# Mutating a nanobody against an Amycolatopsis STAS domain-containing protein

Target sequence: MSTTTEPHDRGSRPAEFEAAGEVVRVRAPGDHLDARTAGQLVAPVAAAPPGATVVVDLSAVTHLSLEAAGTLMTLTRHCQAEGRTLRVAASDSARRKLALLGLDAVLPLQPPD

Starting nanobody (VHH): QVQLQESGGGLVQAGGSLRLSCAASGNTSSIRYMGWYRQAPGKEREFVAGILGEFTYYADSVKGRFTISRDNAKNTVYLQMNSLKPEDTAVYYCAAAVTGNPDLYWGQGTQVTVSS

In silico complex, binder last:
């Protein structure tokens, strides 16, 4: 439903709103994402409940290989085929490398905070 | 290490077609990414089309008009450009990246001019 930034609310909101869906975060195992470590993301993403939003958290990643970028594309297509929403939270450095390859327009990157 | 040479640029009327080629030489077995970029006068170089592994993908401005393809036997990538517009006028560059490293090797560029 509606998104609000208000941290404080006097009593409960009267609205019967619920933003839909579970959110599952899958964090990269370190600050380097290469073929092997990107492969470690596959099972947790596949195991997410049907219909959940999966956030692949690359916020700590400072080095991203070409092979890792390919794995992110594969995960994106799998989630689309299954009706599962995928988002990618990328650090500034990871986002720049993805942009260099033209992938910032085709991967489901979350807006920077 | 890797050298890239573009060819196929030229002058064409709006609505026409051109096919660009990029031949790779040197340590070509390590190439995992090839792409096309363009730079119009006074503008930043921008991504046009790429091949990463088995994936091909395009900038929105060229989707449906341009096609990237690769001939692995010749270590060559192509950019088929159809329905050309004056806005496509630019120097077109081929780029490649090798195993693990996303930094790009660049070709010299080839001029494409689309007359209205």
């Amino acid at each position: 439903m509606s998104t609000t930034t208000e941290p404080h609310d006097r009593g409960s909101r009267p609205a019967e709103f619920e933003a839909a869906g579970e959110v599952v975060r899958v964090r990269a195992p370190g600050d380097h994402l290469d073929a092997r470590t990107a492969g470690q993301l596959v099972a947790p993403v596949a195991a997410a409940p049907p219909g959940a939003t999966v956030v692949v958290d690359l916020s700590a990643v400072t080095h991203l290989s070409l092979e890792a970028a390919g794995t992110l594309m594969t995960l994106t297509r799998h989630c689309q085929a299954e009706g599962r929403t995928l988002r990618v939270a990328a650090s500034d450095s990871a986002r720049r490398k993805l942009a260099l390859l033209g992938l910032d327009a085709v991967l489901p990157l979350q807006p920077p905070d | 290490q890797v050298q890239l040479q573009e060819s196929g640029g030229g002058l064409v009327q709006a609505g026409g077609s051109l096919r660009l080629s990029c031949a790779a030489s040197g340590n070509t077995s390590s190439i995992r990414y090839m792409g096309w970029y363009r730079q119009a006068p006074g503008k930043e170089r921008e991504f046009v089309a790429g091949i990463l592994g088995e994936f091909t993908y395009y900038a929105d401005s060229v989707k449906g008009r341009f096609t990237i393809s690769r001939d692995n036997a010749k270590n060559t990538v192509y950019l088929q450009m159809n329905s050309l517009k004056p806005e496509d006028t630019a120097v077109y560059y081929c780029a490649a990246a090798v195993t693990g490293n996303p930094d790009l090797y660049w070709g010299q560029g080839t001029q494409v001019t689309v007359s209205s």

The site is a mostly helical, hydrophobic patch. The binder's CDR1 and CDR2 meet target Leu66, Ala69, Gly70, Met73, Thr74 and Arg77, while all three CDRs and framework residues Tyr37 and Phe47 reach the target stretch from Leu100 to Val106.

All structures and binding effects here are computed, not measured. Numbering runs sequentially along each chain, with no antibody scheme. Each design mutates the running best binder and is compared with it.

## Design 1: A97L, L104R

In CDR3, Ala97 touches target Leu66 and Leu104 touches target Leu100. The pair of mutations is predicted to enhance affinity and is carried forward.

Binder Leu97 now reaches both leucines, and Arg104 keeps its packing while hydrogen bonding to the backbone of target Leu100. Either the fuller packing or the new bond could explain the gain.

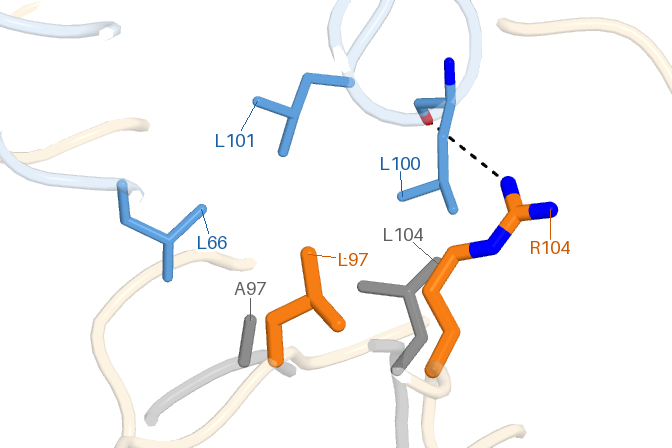
A97L and L104R beside target Leu66, Leu100 and Leu101, with old side chains gray, new ones orange and target residues blue. In every panel, a dashed line is a polar contact in that particular model; the text counts only contacts that most of the models share.

## Design 2: Y33K, L52V, R104L

Binder Tyr33 rests on target Leu101, Leu52 on target Leu66 and Ala69, and Arg104 bonds to target Leu100. The prediction is a much worse binder, so the running best stays.

No reliable binding mode emerges. A charge beside leucine, a shorter side chain and a lost hydrogen bond donor may all contribute.

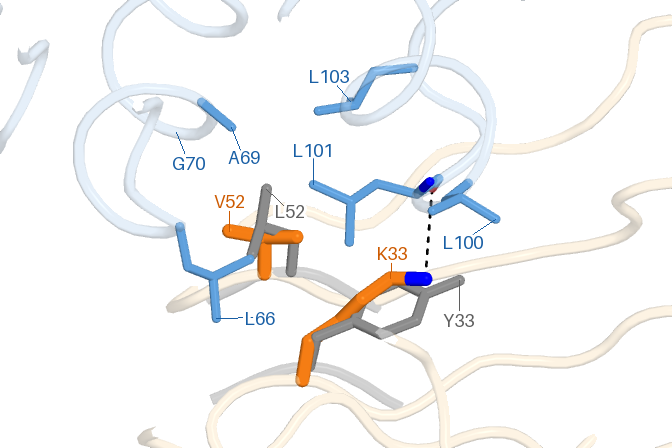
Y33K and L52V near target Leu66, Ala69 and Leu101.

## Design 3: R32K, Y33L

In CDR1, Arg32 lies against target Leu66 and Tyr33 against target Leu101. With these mutations, the modelled binder appears to bind far less tightly.

Its placement is uncertain. Since lysine preserves the charge, losing the aromatic ring is my first suspect, though neither mutation is tested alone.

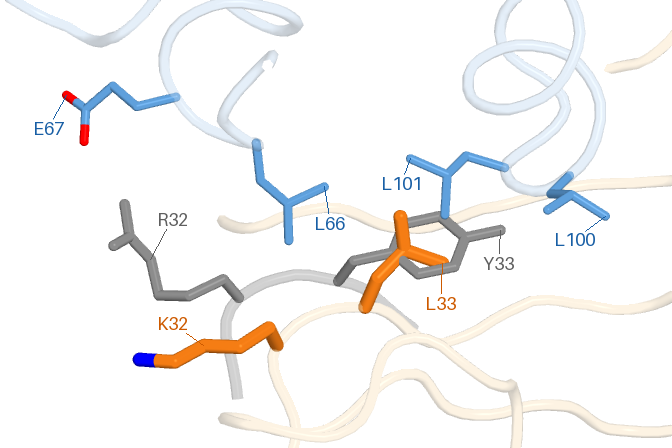
R32K and Y33L near target Leu66, Glu67 and Leu101.

## Design 4: Y57P, L97F

CDR2's Tyr57 hydrogen bonds to the backbone of target Leu101 and touches target Gly102, Leu103 and Val106. Binder Leu97 spans target Leu66 and Leu100. With both mutations installed, the binder is expected to prove far inferior.

The complex has no dependable geometry. Proline removes the ring and hydroxyl and may distort the backbone, while phenylalanine could crowd the leucines.

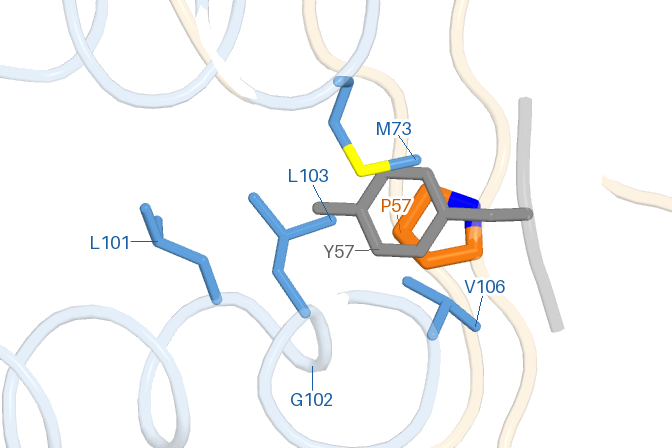
Y57P beside target Leu101, Gly102, Leu103 and Val106.

## Design 5: R32N, Y33W, F55S

Binder Arg32 and Tyr33 touch target Leu66 and Leu101 respectively, and CDR2's Phe55 covers target Gly70, Met73, Thr74 and Arg77. This variant is predicted to bind far less avidly than the running best.

It cannot be placed reliably. Serine probably leaves the helix uncovered, and tryptophan may not fit where tyrosine does.

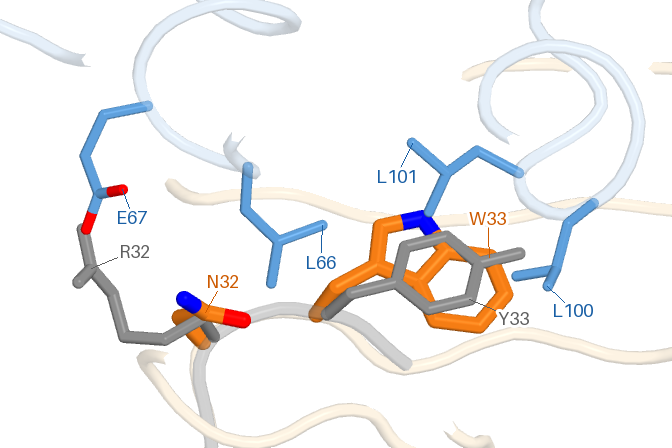
R32N and Y33W overlaid on the earlier pose, near target Leu66 and Leu101.

## Design 6: F55V, T56A, Y57G

In CDR2, Phe55 covers the helix around target Met73, Thr56 bonds through its backbone to target Arg77, and Tyr57 bonds to target Leu101. Computed affinity falls sharply.

No convincing pose results. Removing two rings plausibly strips away much of this loop's packing surface.

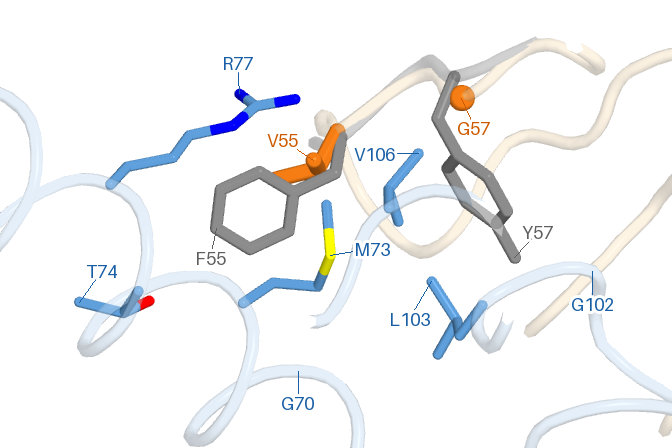
F55V and Y57G overlaid on the earlier pose, near target Met73, Arg77 and Leu103.

## Design 7: Y57F, P102T, R104K

Binder Tyr57 and Arg104 bond to the target backbone at Leu101 and Leu100 respectively, while CDR3's Pro102 only grazes the latter. Together, the mutations are predicted to reduce affinity greatly.

The new contacts are uncertain. Conservative swaps can still disrupt hydrogen bonds: phenylalanine lacks the hydroxyl, and lysine has less reach than arginine.

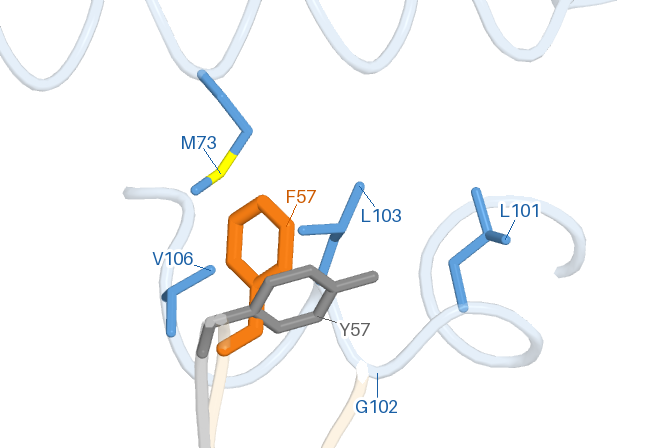
Y57F overlaid on the earlier pose, near target Leu101 and Leu103.

## Design 8: R32Y, G100D

Binder Arg32 touches target Leu66, while CDR3's Gly100 has no consistent partner. The prediction is a better binder, which becomes the running best.

Binder Tyr32 contacts target Leu66 and Glu67, and binder Asp100 makes no lasting contact. A ring may cover the leucine better than arginine does, although an indirect effect of the aspartate remains possible.

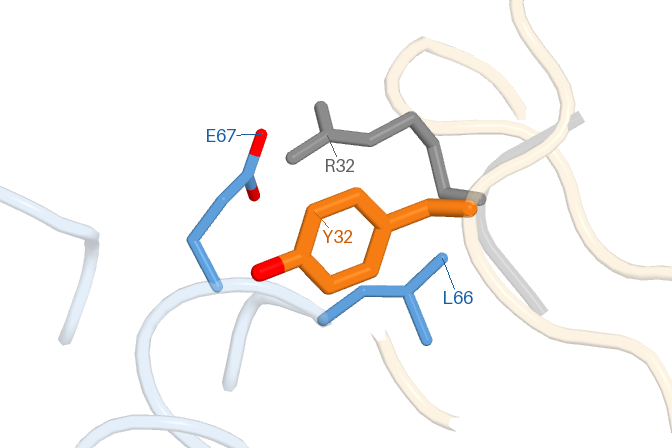
R32Y beside target Leu66 and Glu67.

## Design 9: Y57K, R104I

Binder Tyr57 bonds to target Leu101 and lies against target Leu103 and Val106, while Arg104 rests on target Leu100. With these mutations, modelled binding appears much weaker.

No trustworthy pose is found. Lysine likely suits this nonpolar surface poorly, and branched isoleucine may pack differently from arginine.

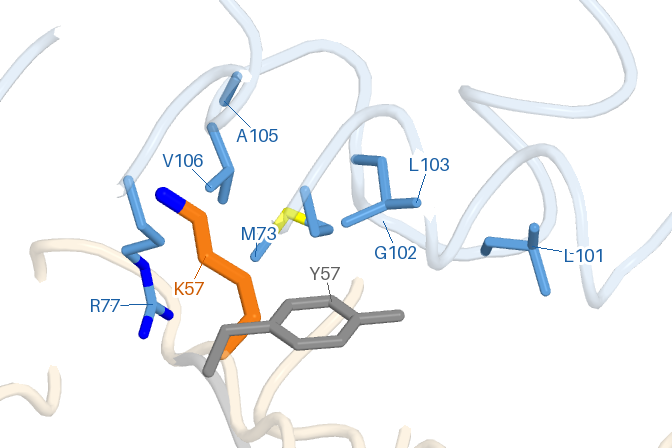
Y57K overlaid on the earlier pose, near target Leu101, Leu103 and Val106.

## Design 10: L52F, V98E, N101G

CDR2's Leu52 touches target Leu66 and Ala69. In CDR3, Val98 skims target Leu66 and Asn101 has no regular partner. With all three installed, the binder is expected to prove superior, and they carry forward.

Binder Phe52 reaches target Ala69, Gly70, Met73, Leu101 and Leu103. Bridging both halves of the site plausibly helps, though it is not isolated from the CDR3 mutations, which make little contact. Binder Phe47 trades target Leu101 for Ala105, Tyr32 leaves target Glu67, and Tyr37 loses its bond to the backbone of target Leu100.

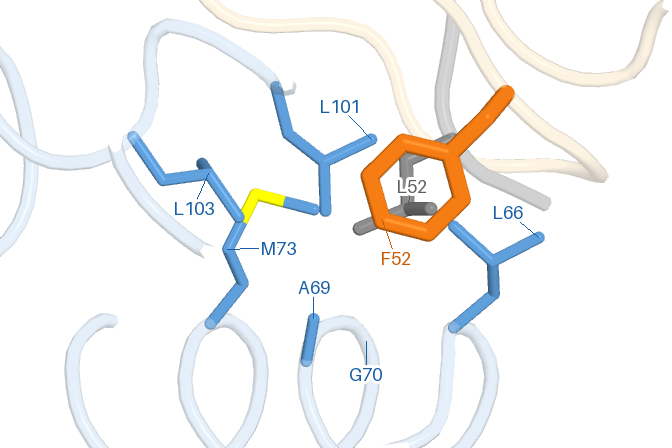
L52F among target Ala69, Gly70, Met73, Leu101 and Leu103.

## Design 11: Y32L, Y57N

Binder Tyr32 covers target Leu66, while Tyr57 meets target Met73, Leu103 and Val106 and bonds to target Leu101. This variant is predicted to bind far less avidly than the running best.

Its orientation is unresolved. Asparagine can donate a hydrogen bond, but is probably too short to replace tyrosine's.

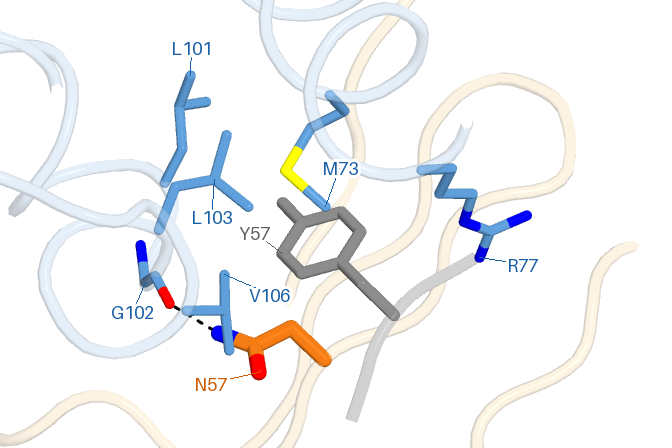
Y57N beside target Met73, Leu101 and Val106.

## Design 12: Y32L, Y57F

The same binder tyrosines change, one covering target Leu66 and the other bonding to target Leu101. Computed affinity drops steeply.

Again there is no reliable pose. Together with design 7, this suggests that the Tyr57 hydroxyl matters, but Y32L could also account for this loss and the previous one.

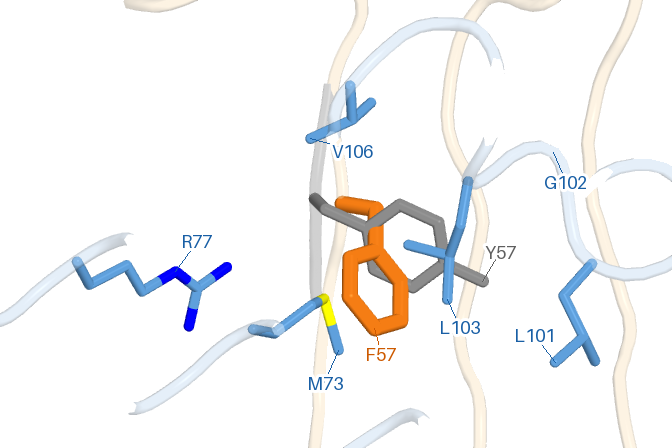
Y57F overlaid on the earlier pose, near target Met73 and Leu101.

## Design 13: Y32R, R104L

Both mutations restore starting residues. Binder Tyr32 touches target Leu66, while Arg104 lies on target Leu100 and now bonds to the backbone of target Ala99. The change is predicted to reduce affinity.

Both replacements keep their leucine contacts, but the Ala99 bond disappears. Binder Tyr37 regains its bond, Phe47 shifts back to target Leu101, and Phe52 adds target Leu66. These apparently do not compensate for losing the tyrosine ring and the arginine's bond.

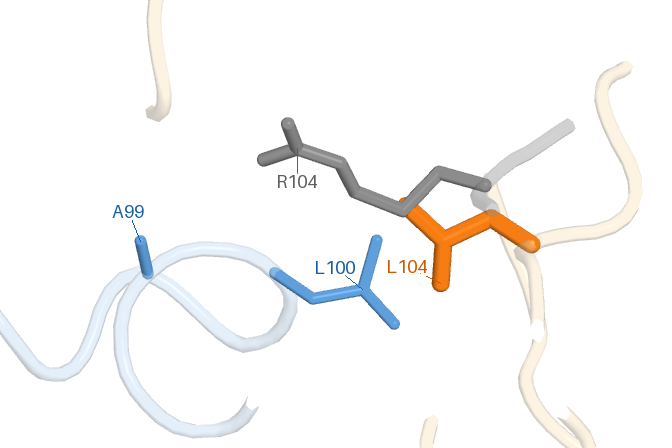
R104L beside target Ala99 and Leu100.

## Design 14: F55W, L97K

Binder Phe55 sits over target Gly70 and Met73, and Leu97 touches target Leu100. The prediction is a far worse binder.

Binder Trp55 keeps the same partners, whereas Lys97 holds no steady contact. Lost hydrophobic packing at position 97 is therefore the likelier cause.

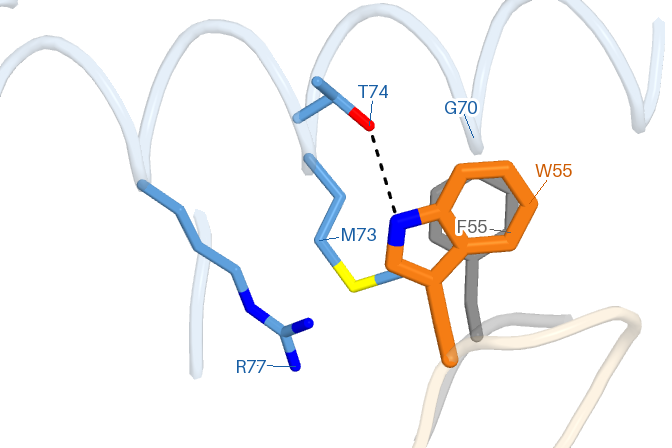
F55W beside target Gly70, Met73, Thr74 and Arg77.

## Design 15: L97A, R104Y

Binder Leu97 and Arg104 both touch target Leu100, and the arginine also bonds to target Ala99. With these mutations, the modelled binder appears to bind much less tightly.

Binder Ala97 loses contact, and Tyr104 packs without the hydrogen bond. Binder Tyr37 recovers its bond while Phe47 leaves target Ala105. As in design 1, leucine and arginine seem the better pairing here.

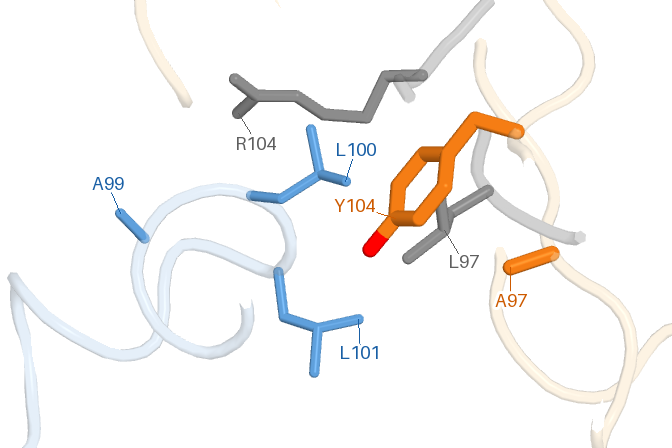
L97A and R104Y near target Ala99, Leu100 and Leu101.

## Design 16: F52H, T99L

Binder Phe52 bridges the site from target Ala69 to Leu103, while CDR3's Thr99 brushes target Leu66. With both installed, the binder is expected to prove greatly inferior.

The pose changes: His52 meets target Gly39 and Val42, and the backbone of binder Leu99 bonds to target Arg77. Polar histidine may be a poor match for the original hydrophobic patch.

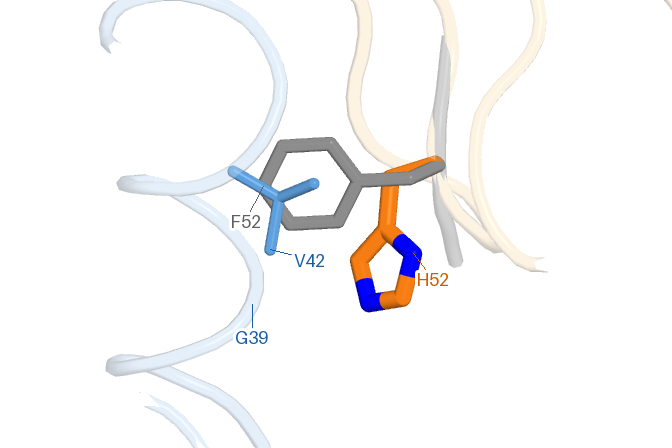
F52H near target Gly39 and Val42, with the earlier binder laid onto the variant's pose.

## Design 17: Y57S, R104Y

Binder Tyr57 and Arg104 bond to the target backbone at Leu101 and Ala99 respectively. This variant is predicted to bind far less avidly than the running best.

No clear binding mode appears. Serine retains a hydroxyl but probably cannot reach the same partner, and tyrosine at 104 already lacks the arginine's bond in design 15.

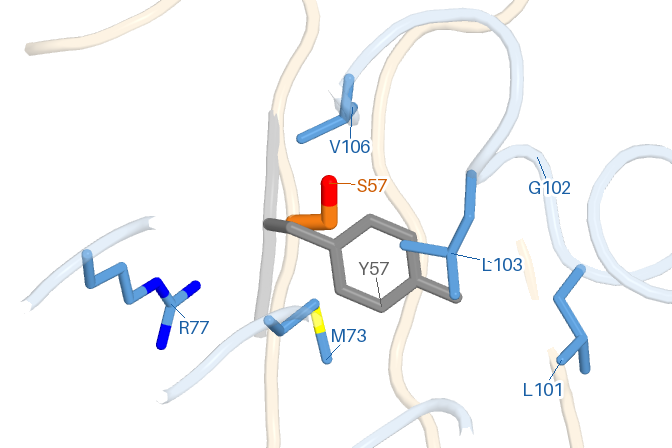
Y57S overlaid on the earlier pose, near target Met73, Leu101 and Val106.

## Design 18: Y58R, D103Y

CDR2's Tyr58 only grazes target Val106, as CDR3's Asp103 does target Leu100. Computed affinity falls sharply.

Binder Arg58 remains marginal and Tyr103 has no persistent contact, so the contacts do not explain this loss.

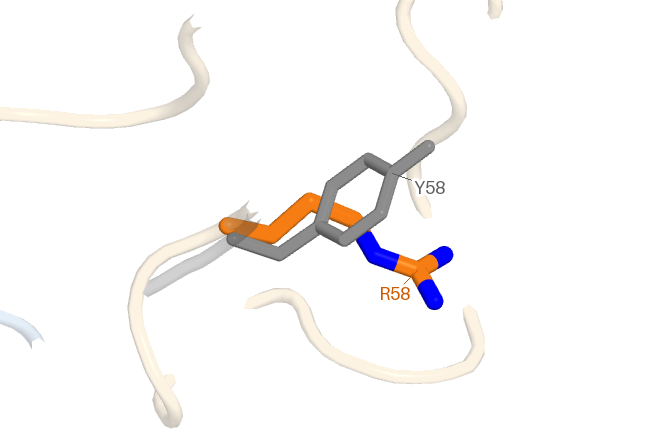
Y58R on the binder, with no target residue close enough to draw.

## The resulting nanobody

The overall best is design 10: QVQLQESGGGLVQAGGSLRLSCAASGNTSSIYYMGWYRQAPGKEREFVAGIFGEFTYYADSVKGRFTISRDNAKNTVYLQMNSLKPEDTAVYYCAALETDGPDRYWGQGTQVTVSS

It carries R32Y, L52F, A97L, V98E, G100D, N101G and L104R. It is predicted to bind far better than the starting nanobody, with a confidently modelled interface.

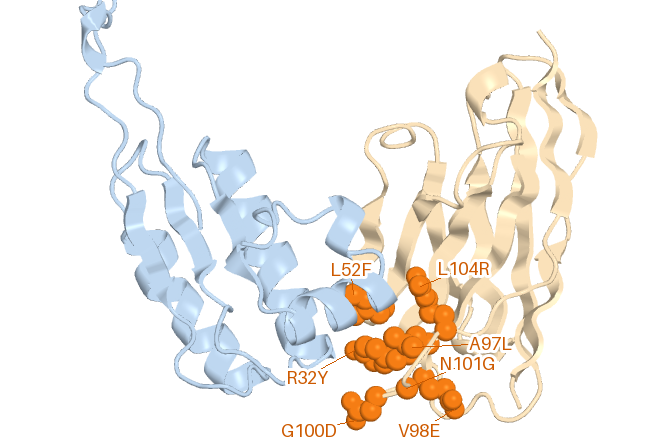
The whole complex, with the target pale blue, the binder pale orange and side chains that differ from the start as orange spheres.

## What this target wants from a binder

The predictions favor broad hydrophobic coverage, held by hydrogen bonds to the target's backbone. In CDR2, that means a nonpolar ring at 52 bridging the site, an aromatic at 55 over target Gly70 and Met73, and tyrosine at 57 to combine packing with a bond to target Leu101. The backbone of binder Thr56 adds a bond to target Arg77.

In CDR1, they favor tyrosines at 32, against target Leu66, and at 33, which both touches and bonds to target Leu101. In CDR3, they favor leucine at 97 and arginine at 104 against target Leu100, with the arginine also reaching the backbone of target Ala99.

They disfavor replacing binder Tyr33 or Tyr57, putting small or polar side chains at 52, 55 or 97, and assuming that peripheral binder positions such as 58 and 103 are free to change. Because every design combines mutations, each single-position preference remains an inference.